Target, a DUF2089 domain-containing protein from Bacillota: MSEWLENLADEDKVFIKRLVMNSGSLKKLSNEYNVSYPTIRLRIDKLIQKIQLVEGENNNFKSKIMQLVIDGKITLDVAYQIINFYDVERK

Starting minibinder: DDDAELAAKLRRLRRYIRRARRLMRRVFRTKGPISPKLKAEALAAVKKVEDLILDILNSIDDSMEELINELYSYYRAFSLFEVWLESQ

The predicted pose of the binder on its target:
């Protein structure tokens, strides 16, 4: 069993299964969970972050960049560009 | 009415964000290991922000693009911090 899957909570595993069973349709998933499409989008985004942490891609630097977003000093788009530069340089 | 309810939720969200920001700053200013108490307080504050954002997103119309994008930005930033902090 891969480490990232074992580290996920049961509700995240159910969510992944439903996403696959619906052929990746976020619209169908929002209907099944009775939540808005933006809510499903954010749940997927957080799931990605959890997987990235297990795979060693989340770290203190990225969290500090997000502090700047929360403080209103940069936009989220700028933060993602900085993080992407960081990730590319590490390869 | 729906406008007043949304305004109340947005005022509450601003309070939750201010507290979560202060706790994030304390976490990043910590020299050495983060105390279990500070970790628990920061995670709880972030979860309150996230839960309220999701509640708001479920109650507003998809045409409110500027608000939705602002809520996305806060959620994604706080969730990345939360996921990292849980590993500490």
């Amino acid at each position: 069993m891969s480490e990232w899957l074992e580290n996920l909570a049961d509700e995240d595993k159910v969510f992944i299964k439903r996403l696959v069973m619906n052929s990746g349709s976020l619209k169908k998933l929002s209907n099944e969970y009775n939540v808005s499409y933006p809510t499903i989008r954010l749940r997927i985004d957080k799931l990605i972050q959890k997987i990235q942490l297990v795979e060693g891609e989340n770290n203190n630097f990225k969290s500090k960049i997000m502090q700047l977003v929360i403080d209103g000093k940069i936009t989220l788009d700028v933060a993602y560009q900085i993080i992407n530069f960081y990730d590319v340089e590490r390869k | 009415d729906d406008d007043a309810e949304l305004a109340a939720k947005l005022r509450r969200l601003r309070r939750y964000i201010r507290r979560a920001r202060r706790l994030m700053r304390r976490v990043f200013r910590t020299k050495g290991p983060i105390s279990p108490k500070l970790k628990a307080e920061a995670l709880a504050a972030v979860k309150k922000v996230e839960d309220l954002i999701l509640d708001i997103l479920n109650s507003i119309d998809d045409s409110m693009e500027e608000l939705i994008n602002e809520l996305y930005s806060y959620y994604r930033a706080f969730s990345l911090f939360e996921v990292w902090l849980e590993s500490q």

All structures and binding outcomes here come from computational prediction, not from measurement.

Q: The starting binder is the reference. What follows from changing F to L at position 28 (helix 1) and E to N at position 82 (helix 3)?

A: The variant ranks worse. F28 rests against the target's S63, K64 and Q67, whereas the smaller leucine only grazes I70. N82 hydrogen-bonds to the target's K46 in place of a salt bridge, and the pose shifts. Either edit could be responsible.

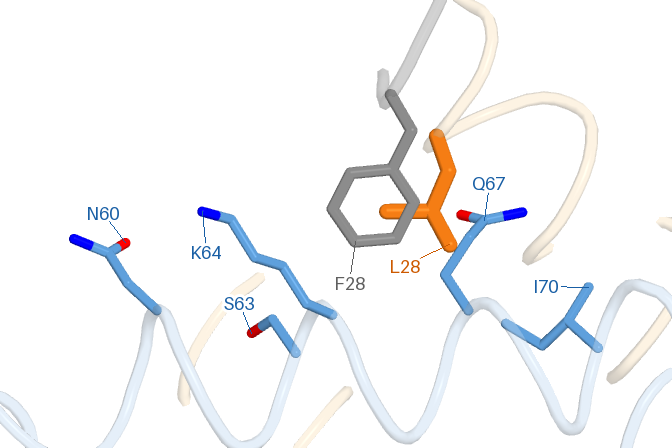
F to L at position 28 near target S63, K64, Q67 and I70, with the old side chain gray, the new one orange and target residues blue. Here and below, any dashes link polar atoms that lie close in one sampled model; the text goes by what most predictions agree on, which may be fewer bonds.

Q: What if F to L at position 28 accompanies N to A at position 58, in helix 2?

A: Predicted binding is worse. L28 lies against the target's M66, Q67 and I70, away from S63 and K64. Alanine's methyl group cannot reproduce the hydrogen bonds from the binder's N58 to target S36 and T39.

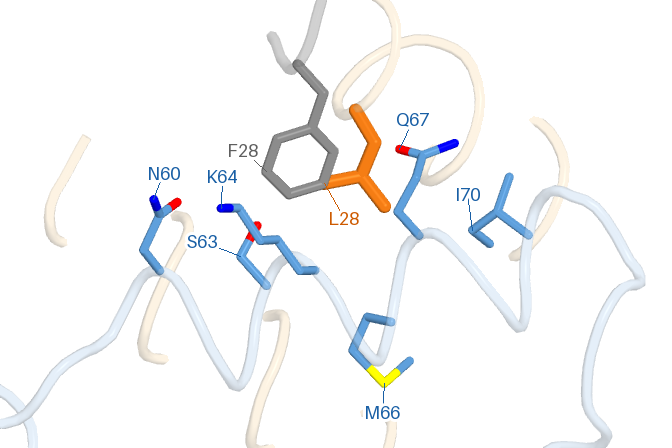
F to L at position 28, with target S63, K64, M66, Q67 and I70.

Q: And F to L at position 28 with N to Y at position 58?

A: This pair ranks far worse. The pose shifts, taking L28 to the target's V69 and L76. Y58 still touches target V35 but loses the hydrogen bonds. Both replacements at position 58 suggest that a small amide suits this spot, though neither is tested alone.

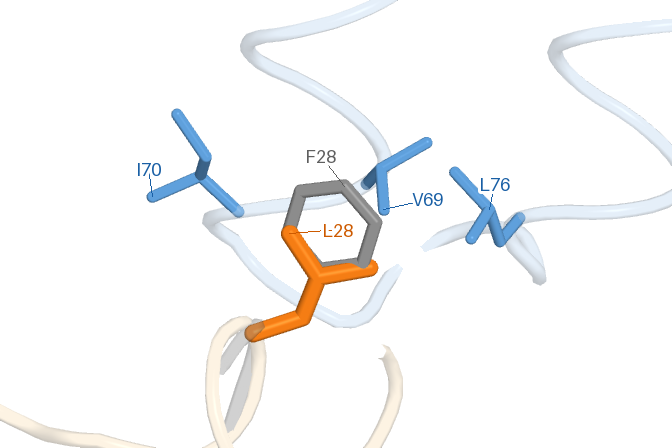
F to L at position 28 near target V69, I70 and L76, with the old binder laid onto the new pose.

Q: How does R to Y at position 21 (helix 1) fare with Y to D at position 75 (helix 3)?

A: It ranks far worse, and the binder cannot be placed reliably. In the reference, R21 forms a salt bridge with target D71, and Y75 covers target L42 and K46. Losing that positive charge or putting an acid beside a leucine could each be costly.

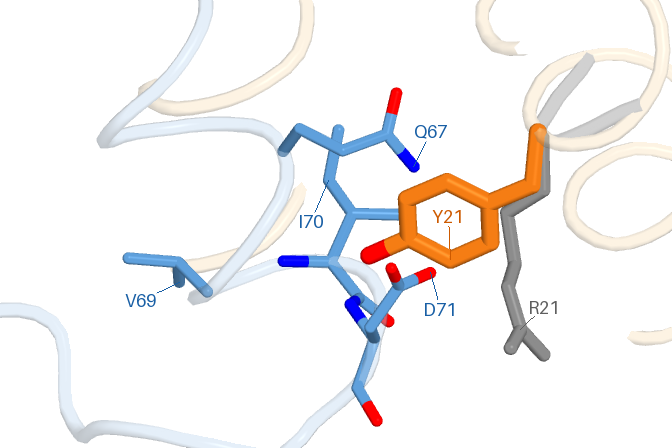
R to Y at position 21 near target I70 and D71, with the variant laid onto the earlier design's pose.

Q: What about L to Q at position 57 (helix 2) with A to L at position 77 (helix 3)?

A: The variant is predicted to bind far worse. Q57 retains leucine's contacts with target S36 and P38. A77 nestles against the target's M66, V69 and I70, but L77 meets L76 instead. The site may be too tight for leucine, although the paired edit leaves this uncertain.

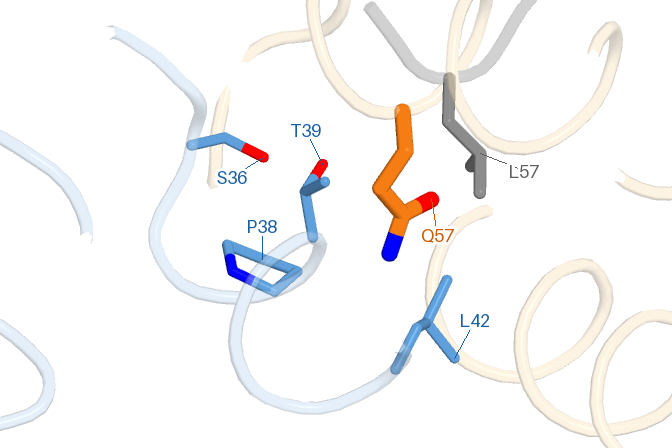
L to Q at position 57, with target S36, P38, T39 and L42.

Q: What happens with E to R at position 50 (helix 2) and F to R at position 78 (helix 3)?

A: The ranking is far worse, and no dependable pose emerges. E50 pairs with the target's positive K46, which would tend to repel arginine. F78 lies against the target's hydrophobic I70, a poor partner for a charge. Both mismatches are plausible causes.

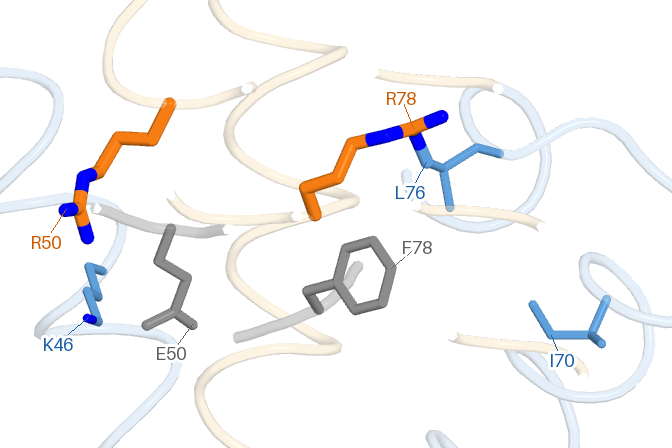
F to R at position 78 and E to R at position 50, with target K46, I70 and L76.

Q: What does W to Y at position 84, late in helix 3, do alone?

A: It ranks worse. W84 spans the target's N59, N60 and S63, while tyrosine reaches only S63. The broader indole ring probably covers this surface more fully.

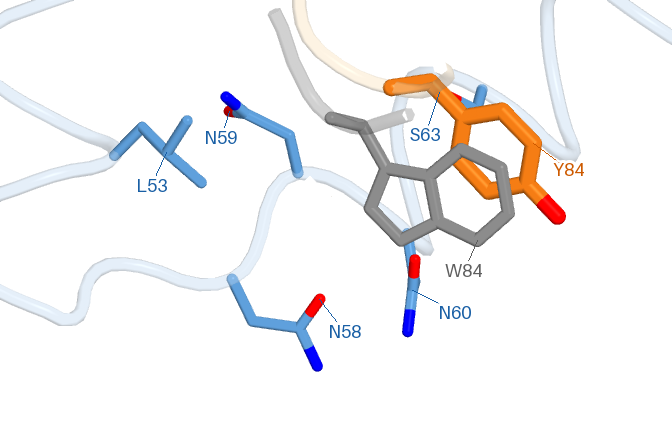
W to Y at position 84, with target N59, N60 and S63.

Q: How does R to L at position 25, in helix 1, compare?

A: It is predicted to bind worse. R25 forms a salt bridge with target D71, but leucine finds no lasting contact. The position appears to need a side chain capable of polar bonds.

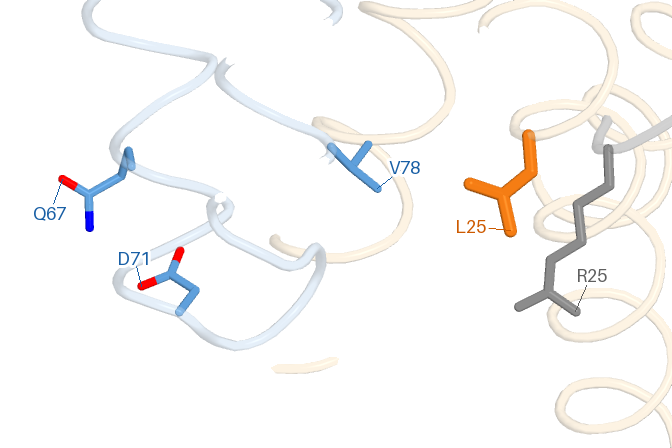
R to L at position 25, with target Q67 and D71.

Q: What comes of L to W at position 80, in helix 3?

A: The variant ranks better and becomes the reference. Like leucine, W80 sits against the target's K62, S63 and M66 and makes a backbone hydrogen bond with Q49. The larger ring may fill this site more completely, though it gains no new partners. Elsewhere, the binder's R21 and R25 now hydrogen-bond to the backbone of target I70.

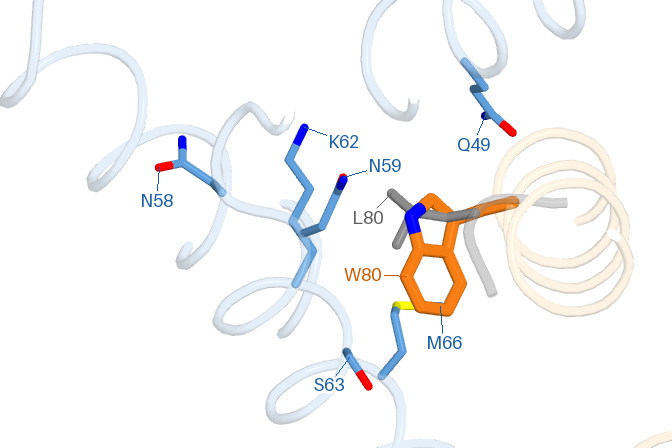
L to W at position 80, with target Q49, K62, S63 and M66.

Q: With W80 in place, what does L to Q at position 57 do?

A: Predicted binding is worse. L57 now touches both P38 and L42 of the target, while glutamine keeps only P38. A polar amide is probably a poorer match for this hydrophobic patch.

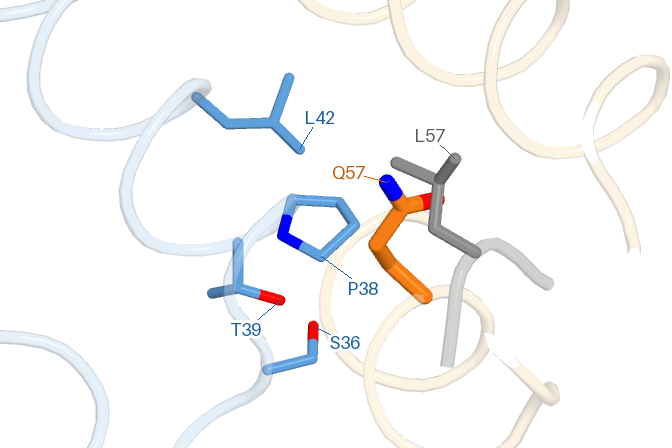
L to Q at position 57, with target P38 and L42.

Q: What if L to Q at position 57 comes with D to E at position 62, in a loop?

A: This also ranks worse than the reference. Q57 touches target P38 and L42 and makes a backbone hydrogen bond with S36, while E62 reaches P38, which D62 does not. These contacts do not explain the decline, though glutamine's polarity may still matter.

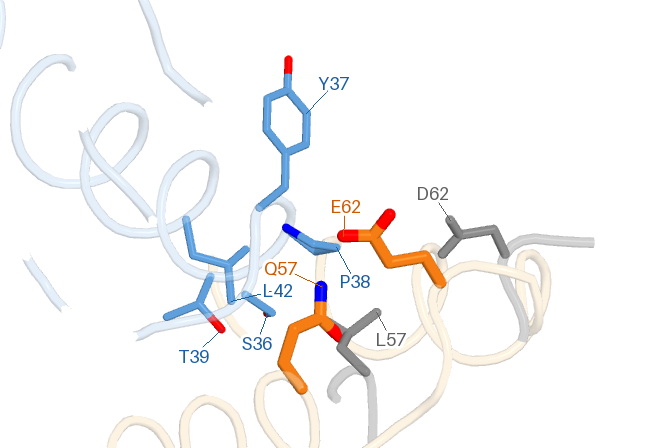
L to Q at position 57 and D to E at position 62, with target S36, P38 and L42.

Q: And D to E at position 62 by itself?

A: The ranking is essentially unchanged, so the reference stays. Neither acid holds a steady contact with the target here. That points to Q57 as the liability in the previous pair.

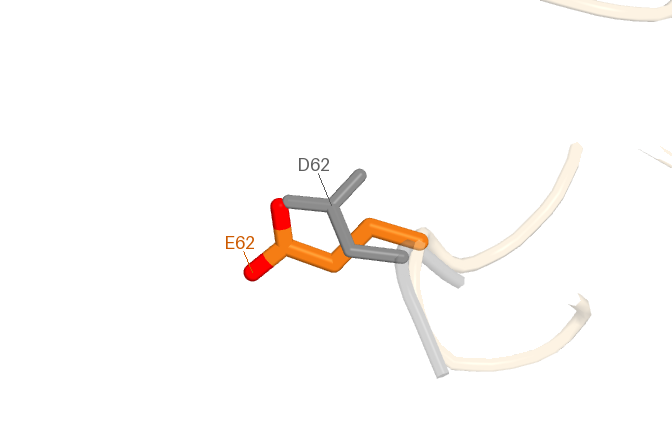
D to E at position 62, with no target residue close enough to draw.

Q: How does L to F at position 57 fare with S to T at position 73, in helix 3?

A: The pair ranks worse. F57 keeps target P38 and L42 as partners. S73 has a backbone hydrogen bond with target Y80, whereas T73 merely brushes V69 and L76. The added bulk at either position might fit poorly.

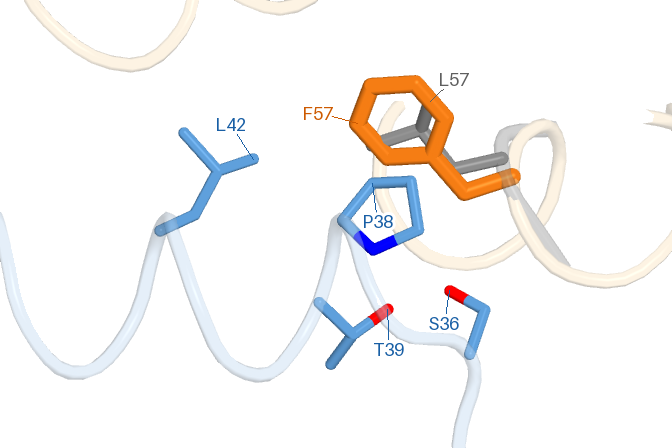
L to F at position 57 near target P38 and L42, with the old binder laid onto the new pose.

Q: What about Y to W at position 75 with V to L at position 83, both in helix 3?

A: The variant is predicted to bind better, and both edits join the reference. Y75 touches only target L42, while W75 also extends along K46. L83 keeps valine's target partners, Q49, K50 and L53. Nearby, the binder's R76 gains a salt bridge with target D45. Fuller hydrophobic coverage may help, but neither edit can be credited alone.

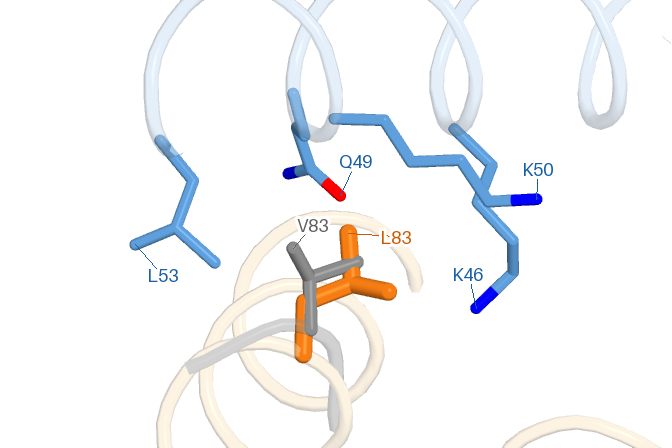
V to L at position 83, with target K46, Q49, K50 and L53.

Q: What results from R to H at position 25 and F to I at position 81, in helix 3?

A: This variant ranks better and becomes the reference. R25 contacts target I70 and its backbone, whereas H25 hydrogen-bonds to Q67 and D71. Unlike the leucine tried earlier, histidine can still make polar bonds. I81 keeps phenylalanine's contacts with target M66 and I70. The gain could come from either edit.

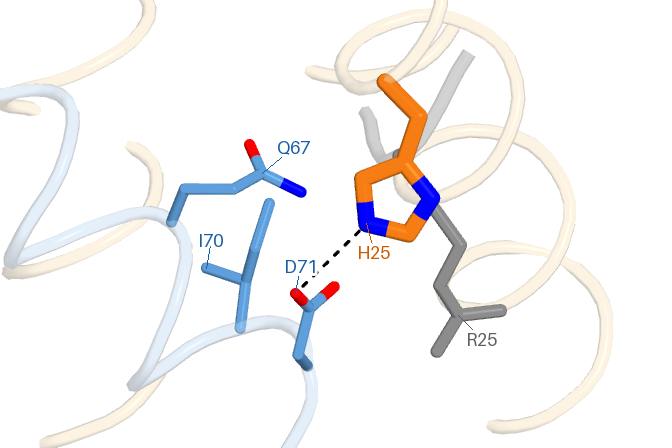
R to H at position 25, with target Q67, I70 and D71.

Q: What happens with F to L at position 28 and W to Y at position 75?

A: The ranking is far worse. Of F28's target partners, S63, K64 and Q67, leucine retains only Q67, and the binder's H25 loses its hold on that residue. Y75 still touches target L42 but hydrogen-bonds to K46 instead of lying along it. Every variant with L28 ranks worse, which suggests the aromatic ring matters, though that edit is never isolated.

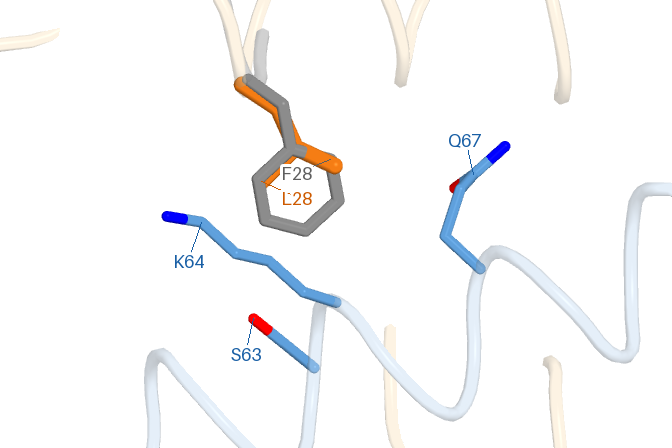
F to L at position 28, with target S63, K64 and Q67.

The best design carries H25, W75, W80, I81 and L83. It has a confidently modelled interface and is predicted to bind far better than the starting binder.

Final sequence: DDDAELAAKLRRLRRYIRRARRLMHRVFRTKGPISPKLKAEALAAVKKVEDLILDILNSIDDSMEELINELYSYWRAFSWIELWLESQ

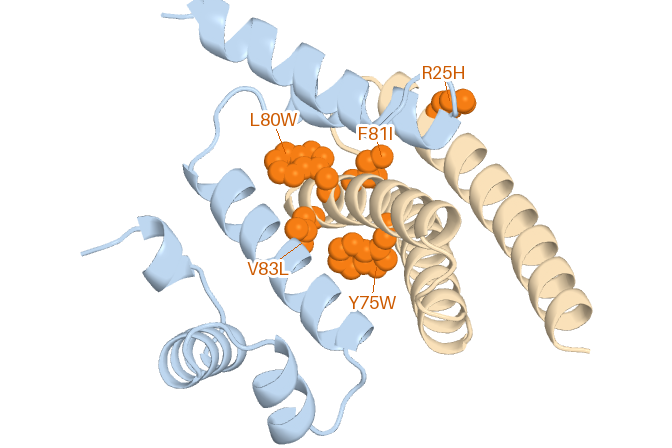
The final complex, with the target pale blue, the binder pale orange and side chains that differ from the start as orange spheres.

Against this target, the predictions favor a binder whose helix 3 carries much of the interface through large hydrophobic side chains. The clearest evidence is for tryptophan at position 80, against target K62, S63 and M66, and at position 84, against N59, N60 and S63. Paired edits also support W75 over target L42 and K46, I81 by M66 and I70, L83 by Q49 and K50, and keeping A77 small and F78 hydrophobic.

On helix 1, the favored pattern is an aromatic F28, with polar R21 and H25 facing the target's D71. On helix 2, it is leucine at position 57 beside target P38 and asparagine at position 58 beside S36. The binder's acidic E50 and E82 complement target K46, and its R76 complements D45.

The predictions argue against a smaller ring at position 84, leucine at 25 and glutamine at 57. Less certainly, they disfavor leucine at 28 or 77, charges at 75 or 78, and a positive side chain at 50.